Engineer: What surface does this nanobody cover on its target, a VCBS repeat-containing protein from Bacillota?

Target sequence: MQNYYSNPWINYYENYTDNRFNYANRQNTYTIDRQIGDVNGDGVPDIVYLVGDKNQNNFYENIRLMIQDGSTLHWYVVPLYPDYSMAFDAWLFLGSFTGFSSKEIMVSLSVGGSGALTYYYVISFYNNNAEYMLGPEQSADLMQTLKLEVKYMNNYRVLVESSKLNQSYMVDVSDRKEFYEGMVYNSEGKLISPLEGFVIYQPHLYPIKTDGIAPYKLQAQNDIAGTSHADRLGYTVTYWKYDRQSKSWGLDPEYFWVMLG

Starting nanobody: EVQLVESGGGVVQPGGSLRLSCAASGFTISSYVMAWYRQAAGIERELIASIFGDVAPTYVDSVKGRFTISRDNSENTMYLQMNSLRAEDTGLYYCARFSVGVNGTDYWGQGTLVTVSS

Folding the sequences together gives this model.
């Protein structure tokens, strides 16, 4: 097998931007995911591809959408933001978040090798025009509006609360007695000192239909941790609806809970 | 700079075959949607086939089953194998590259003439 990455054309001023003209070092473009659905609103199914240039470490770069209009066969390229166009693993989902019959395009980019960090897009392609309904930096900012707090309480309990929702959960952590006694709690189960846990505000997002009915919502899961990021307590669950008039995501107040894990 | 050079056109009888080539330079052919268009006298150019990455090629109905688009990435060259040629296939055949980040084609070759006549 030949190694295409080495090329003797390099001059000593290192014109690396000229690599575009180096035929010996070409990366192949791969289809990462593919879905079929009406995304431009003309009633004819389109083909949506998530594509990337796979490097020698099985890492995708230059990830972008490629859309073939089912009625005209024309191709459209929808770029992603440059700093948020790389992933080890990625997926594509088509569904209506607006309530119209046309489908939006959701993209997930997993950028952490240990699986922690994931970025998301939700993109409208209505009338063959790309519009970002959710960008890669927005999900954490959106979650911070919940104003989540994780507070240790006496007797092996942790208070998890959202001041936005004026809701809270008291969870029992006594199954961690071996880890907490002498560090968090004294021998009588009283806090040695005030202690707050951690909220991981970059969420994992999942498309979901509550009661099986469109439009899709975003289910958001935010990890919570206790004494350190390694002391995982569980995660919060919230649901978010897209509002067409304000072009923003709103919290569905019917849904807030804490899952232990 | 980007260049596309078509070759392989000629005169052929109905039912015959031709193979067109599009040699590309100045960019990596596998990174773009590449297409063949044809233009008969007095008619606008029509898209007839496209190829991209590892995606299955797409054909207009009038050539489906008769034409095959392909690509050799090591030669940076696209091909169009045309079989069972008909008189209505007569025209100028262009290779084209689709633009990145905008819709449509941004580079064309000069065209190669295909004439199907008895």
């Amino acid at each position: 097998m030949q190694n295409y990455y080495s090329n003797p054309w390099i001059n000593y001023y290192e014109n690396y931007t000229d690599n575009r003209f180096n035929y010996a070092n070409r990366q192949n473009t791969y289809t990462i995911d593919r879905q079929i659905g009406d995304v431009n609103g003309d009633g004819v199914p389109d083909i949506v591809y998530l594509v990337g240039d796979k490097n020698q470490n099985n890492f995708y770069e230059n990830i972008r959408l490629m859309i073939q209009d089912g009625s005209t066969l024309h191709w459209y390229v929808v770029p992603l933001y440059p700093d948020y166009s790389m992933a080890f693993d990625a997926w594509l989902f088509l569904g209506s978040f607006t309530g119209f019959s046309s489908k939006e395009i959701m993209v997930s980019l997993s950028v952490g090798g240990s699986g922690a960090l994931t970025y998301y897009y939700v993109i409208s392609f209505y009338n063959n025009n790309a519009e970002y309904m959710l960008g890669p930096e927005q999900s954490a900012d959106l979650m911070q509006t919940l104003k989540l707090e994780v507070k240790y309480m006496n007797n092996y309990r942790v208070l998890v609360e959202s001041s936005k929702l004026n809701q809270s959960y008291m969870v029992d952590v006594s199954d961690r007695k071996e880890f907490y006694e002498g560090m968090v709690y004294n021998s009588e189960g009283k806090l040695i000192s005030p202690l707050e846990g951690f909220v991981i505000y970059q969420p994992h997002l999942y498309p979901i239909k509550t009661d099986g009915i469109a439009p899709y919502k975003l289910q958001a899961q935010n990890d919570i941790a206790g004494t350190s990021h390694a002391d995982r307590l569980g995660y919060t669950v919230t649901y978010w609806k897209y509002d067409r008039q304000s072009k923003s995501w709103g919290l569905d107040p019917e849904y807030f809970w804490v899952m232990l894990g | 700079e980007v260049q596309l050079v078509e070759s392989g056109g000629g005169v052929v009888q109905p039912g015959g075959s031709l193979r067109l080539s599009c040699a590309a330079s100045g960019f990596t052919i596998s990174s773009y949607v590449m297409a063949w268009y044809r233009q008969a006298a007095g008619i606008e150019r029509e898209l007839i086939a496209s190829i991209f990455g590892d995606v299955a090629p797409t054909y207009v109905d009038s050539v489906k089953g008769r034409f095959t688009i392909s690509r050799d990435n090591s030669e940076n060259t696209m091909y169009l194998q045309m079989n069972s040629l008909r008189a209505e296939d007569t025209g100028l055949y262009y290779c084209a590259r689709f633009s990145v980040g905008v819709n449509g084609t941004d580079y064309w070759g000069q065209g190669t003439l295909v004439t199907v006549s008895s």

Analyst: Mostly beta strands, with an adjoining loop. Binder Val33 and Phe98 rest against target Trp75, CDR2 reaches target Thr31, Tyr49, Met66 and Gln68, and CDR1 meets target Tyr23 and Arg26. All structures and binding changes here are computed predictions, unconfirmed by measurement.

Engineer: What does the first trial, V102P in CDR3, do?

Analyst: Predicted affinity decreases. Binder Val102 has no stable contact to lose, and the variant cannot be placed reliably, so contacts leave this unexplained.

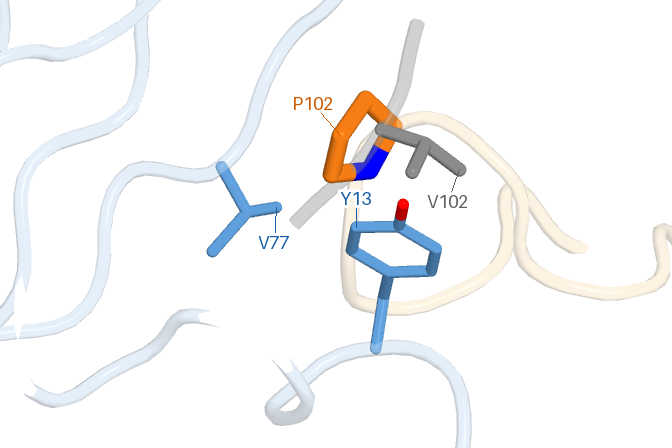
V102P beside target Tyr13 and Val77, with the old side chain gray, the new one orange and target residues blue. These views use one predicted model apiece and draw its polar contacts as dashes; the description keeps to bonds found in a majority of the models.

Engineer: And G26V+T28E+S30R+F52V, across CDR1 and CDR2?

Analyst: Computed binding goes down, with no dependable pose. Shrinking binder Phe52 may cost its packing against target Thr29, Val51 and Met66, but the CDR1 mutations could also disturb the loop contacts.

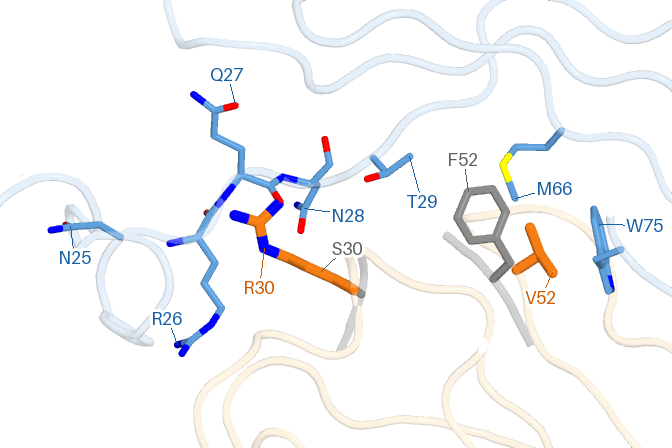
F52V and S30R overlaid on the baseline pose, near target Gln27, Thr29 and Met66.

Engineer: What about T28V+G53R+N103F, one in each CDR?

Analyst: It is predicted to diminish binding. Binder Thr28 and Asn103 originally lean on target Arg26 and Tyr76, while binder Gly53 grazes target Thr29. Added bulk may fit poorly, though the new pose is uncertain.

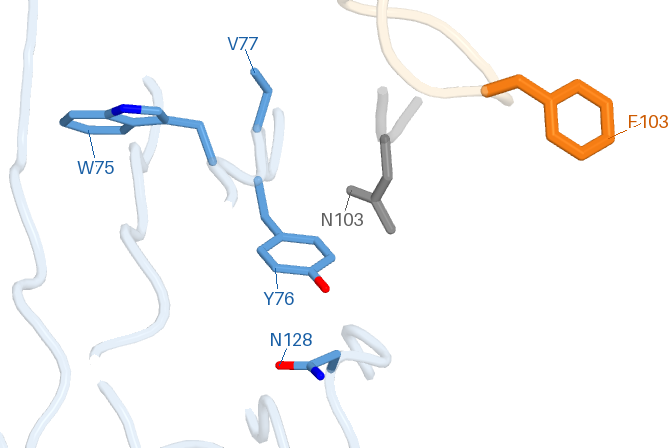
N103F overlaid on the baseline pose, near target Trp75, Tyr76 and Val77.

Engineer: How does S31N+F98E+V100T+G101L fare?

Analyst: Predicted affinity increases, making this the baseline. In a shifted pose, binder Asn31 hydrogen-bonds to target Asn28, binder Thr100 to target Thr29 and Arg64, and binder Leu101 packs against target Ile10 and Arg64. These positions hardly touched before, so their gains may outweigh the contacts lost between binder position 98 and target Trp75, and binder Asp54 and target Thr31.

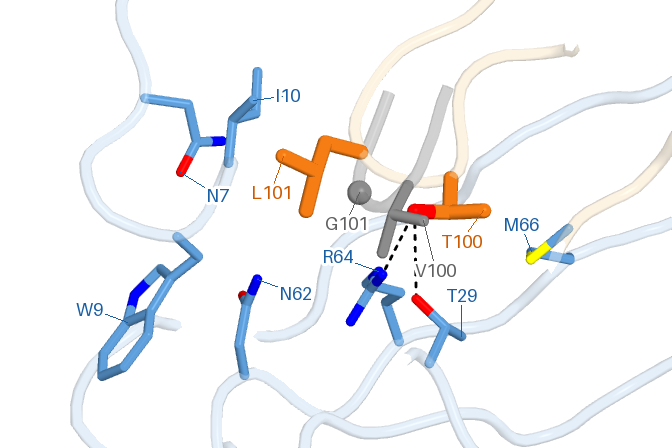
G101L and V100T near target Ile10, Thr29 and Arg64, with the old binder overlaid on the new pose.

Engineer: What follows from N103Y in CDR3?

Analyst: Computed binding goes down sharply. Binder Asn103 sits against target Tyr76 and hydrogen-bonds to the backbone of target Val77. A bulky ring probably cannot reproduce that amide's geometry, although no reliable pose emerges.

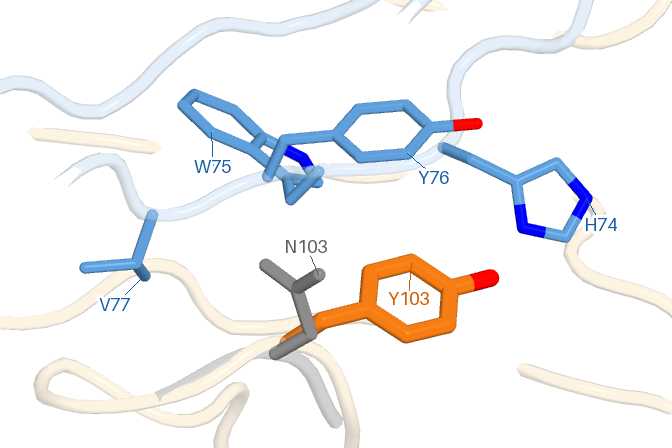
N103Y overlaid on the baseline pose, near target Tyr76 and Val77.

Engineer: And V55A in CDR2?

Analyst: It is predicted to boost binding and is carried forward. Valine packs against target Arg34 and Tyr49, which alanine only brushes. Less contact does not explain the gain, but a smaller side chain may permit the accompanying shift in pose.

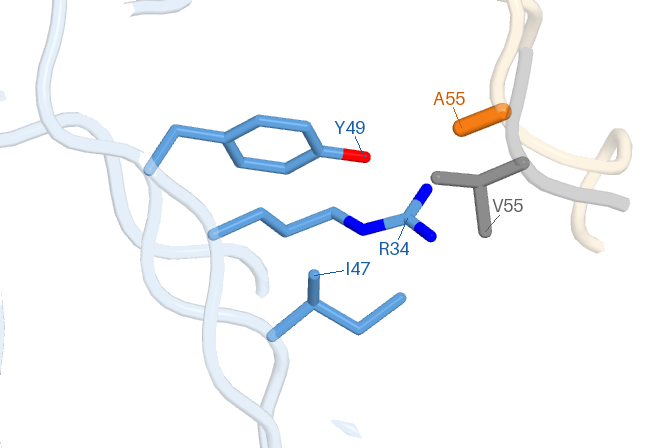
V55A beside target Arg34, Ile47 and Tyr49.

Engineer: What about T58S+S99D+L101E+N103G?

Analyst: Predicted affinity decreases greatly, despite new salt bridges from binder Glu101 to target Arg26 and Arg64. Binder Gly103 gives up the hold on target Tyr76 and Val77, and binder Ser58 keeps its hydrogen bond to target Gln68 but loses packing there. Those losses, or the glutamate's repulsion by target Asp53, may contribute.

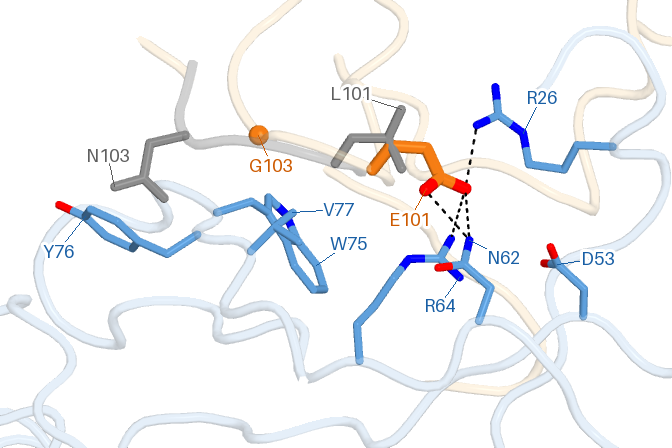
L101E and N103G near target Arg26, Asp53, Arg64 and Tyr76.

Engineer: And S50D+T58Y+L101F?

Analyst: Computed binding goes down steeply, leaving no trustworthy pose. Binder Ser50 and Thr58 both hydrogen-bond to target Gln68 in the baseline, so charge and bulk may disrupt that polar patch. The effect of L101F cannot be separated.

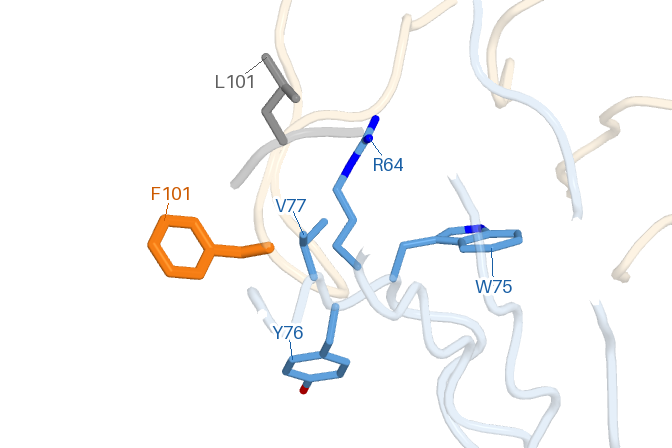
L101F overlaid on the baseline pose, near target Arg64 and Val77.

Engineer: What does G53A+V102P+T105E do?

Analyst: Predicted affinity increases, and this becomes the baseline. The pose moves, bringing binder Ala53 against target Thr29 and binder Pro102 against target Tyr13, in a helix. Binder Glu105 makes no lasting contact. Binder Tyr32 gains packing on target Phe21 and binder Asp54 regains target Thr31, while binder Asn31 and Ser50 lose hydrogen bonds. V102P alone was unfavorable in the starting design, so either context changes its effect or its companions compensate.

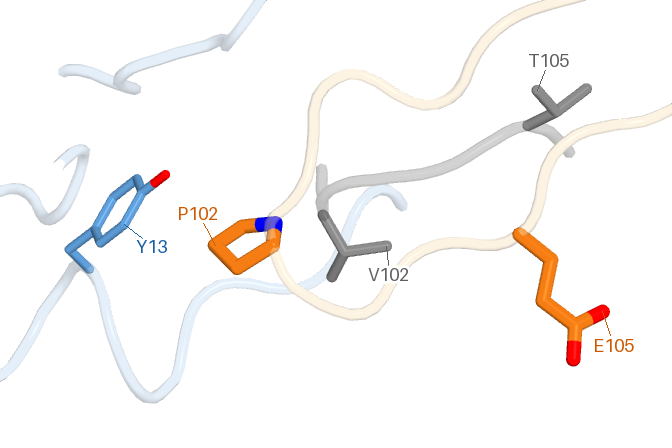
V102P and T105E with target Tyr13, the old binder overlaid on the new pose.

Engineer: And N103G alone?

Analyst: Computed binding is essentially unchanged, and the baseline stays. In this pose, neither side of the swap has a steady target contact, which may explain the tolerance, though binder Tyr32 loses its packing on target Phe21.

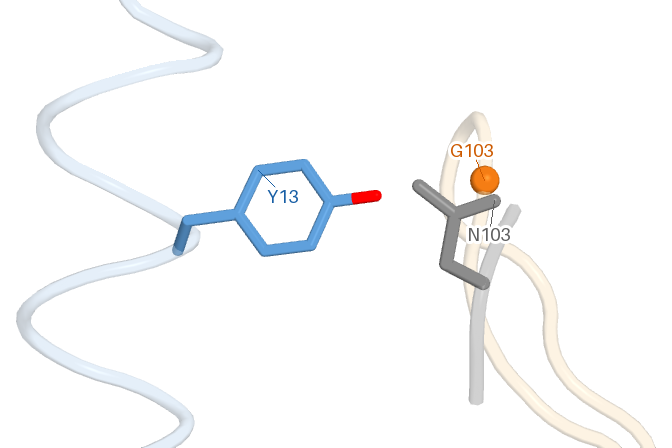
N103G shown with target Tyr13.

Engineer: How about T100I in CDR3?

Analyst: It is predicted to diminish binding. Isoleucine keeps threonine's packing along target Trp75, Tyr76 and Val77 and the backbone hydrogen bond with that valine, and even adds target Met66. The contacts do not account for the decline.

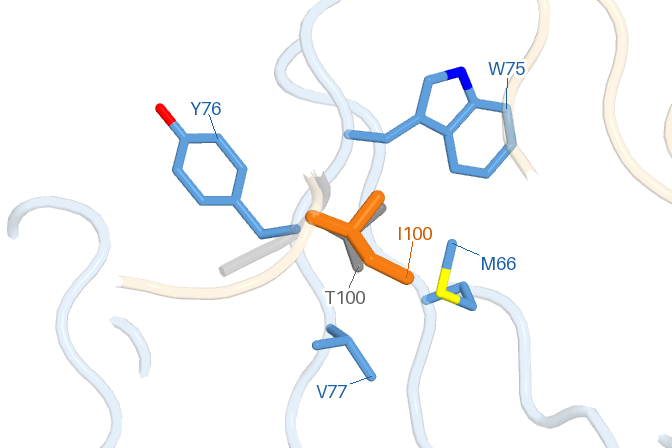
T100I beside target Met66, Trp75, Tyr76 and Val77.

Engineer: And T58H in CDR2?

Analyst: Predicted affinity decreases sharply. Histidine still touches target Leu73 but loses the hydrogen bond to target Gln68, and the binder's framework Leu47 comes off that leucine. Threonine's compact hydroxyl and methyl seem to suit these neighboring polar and greasy groups.

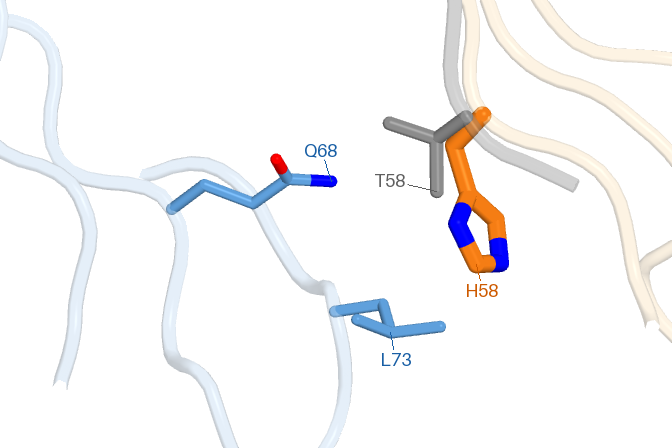
T58H beside target Gln68 and Leu73.

Engineer: What about Y32F+D54N+S99R?

Analyst: Computed binding goes far down, without a credible pose. The mutations remove the binder hydroxyl bonded to target Phe21's backbone, neutralize the carboxylate bonded to target Thr31, and put a long cation near target His74. Any of these could be responsible.

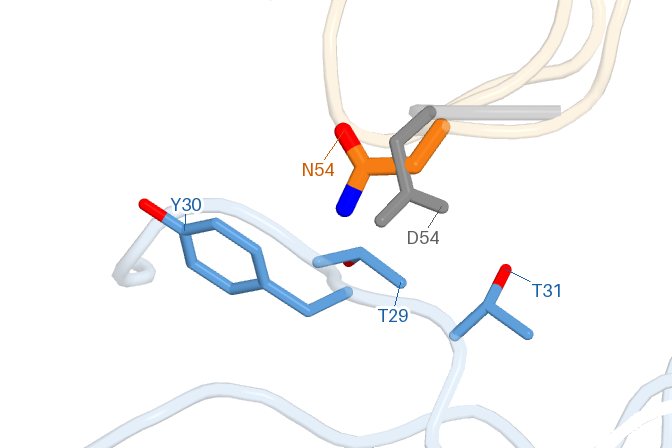
D54N overlaid on the baseline pose, near target Thr29, Tyr30 and Thr31.

Engineer: And S99I in CDR3?

Analyst: Predicted affinity decreases. The backbone hydrogen bond to target His74 disappears and the pose shifts, shedding packing on target Phe21 and Tyr30 despite new hydrogen bonds elsewhere. The branched side chain may be too bulky for the baseline arrangement.

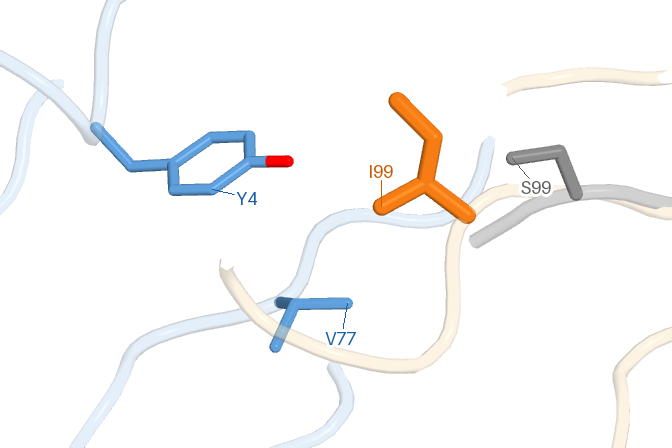
S99I near target Tyr4 and Val77.

Engineer: How does A55L+S99M+T100Y fare?

Analyst: It is predicted to diminish binding greatly. Binder Leu55 adds contact with target Trp75, but the pose shifts and CDR3 loses its backbone hydrogen bonds to target His74 and Val77. Larger side chains may pry the loop off that strand.

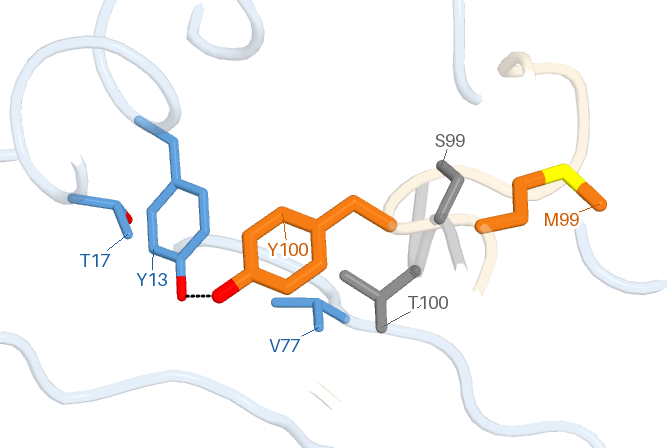
T100Y and S99M near target Tyr13, Thr17 and Val77, with the old binder overlaid on the new pose.

Engineer: And S30N+V33F+A55F+T100F?

Analyst: Computed binding goes down heavily. Binder Val33, Ala55 and Thr100 already pack against target aromatics, including Tyr49 and Trp75, so phenylalanines may overcrowd them. With no reliable pose, that remains an inference.

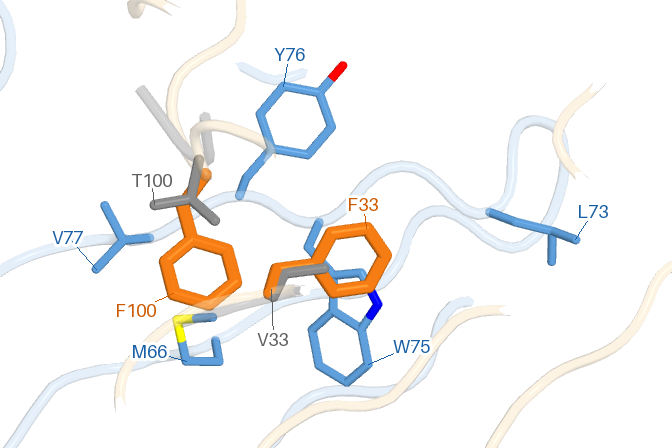
T100F and V33F overlaid on the baseline pose, near target Met66, Trp75 and Val77.

Engineer: Which design is best overall?

Analyst: The one carrying S31N+G53A+V55A+F98E+V100T+G101L+V102P+T105E. Its predicted affinity is far above the starting design's, with moderate confidence in the modelled interface.

Final sequence: EVQLVESGGGVVQPGGSLRLSCAASGFTISNYVMAWYRQAAGIERELIASIFADAAPTYVDSVKGRFTISRDNSENTMYLQMNSLRAEDTGLYYCARESTLPNGEDYWGQGTLVTVSS

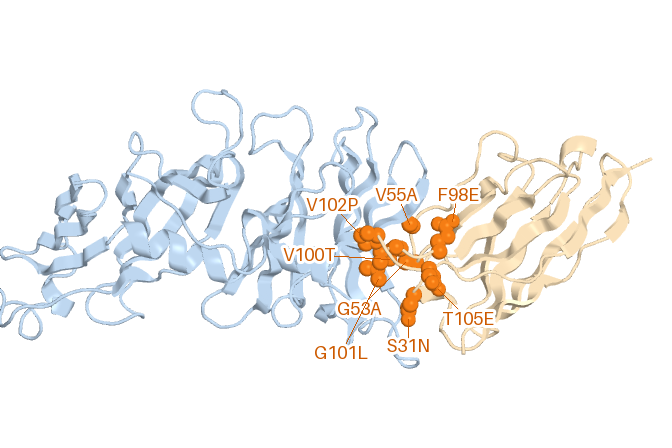
The final complex, with the target pale blue, the binder pale orange and side chains that differ from the start as orange spheres.

Engineer: What does this target want from a binder?

Analyst: The predictions favor compact side chains along its strands. Single mutations support binder Thr58 at target Gln68 and Leu73, and small polar binder Ser99 and Thr100, whose backbones bond to target His74 and Val77. They also favor alanine over valine at binder position 55, beside target Tyr49.

With less direct support, the model places hydrophobic binder Val33 and Phe52 on target Trp75, binder Asp54's carboxylate at target Thr31, and binder Tyr32's ring and hydroxyl at target Phe21. Nonpolar binder Ala53, Leu101 and Pro102 cover target Thr29, Tyr16 and Tyr13, respectively.

The predictions disfavor extra bulk at binder positions 58, 99 and 100, and trading established hydrogen bonds for added packing or salt bridges.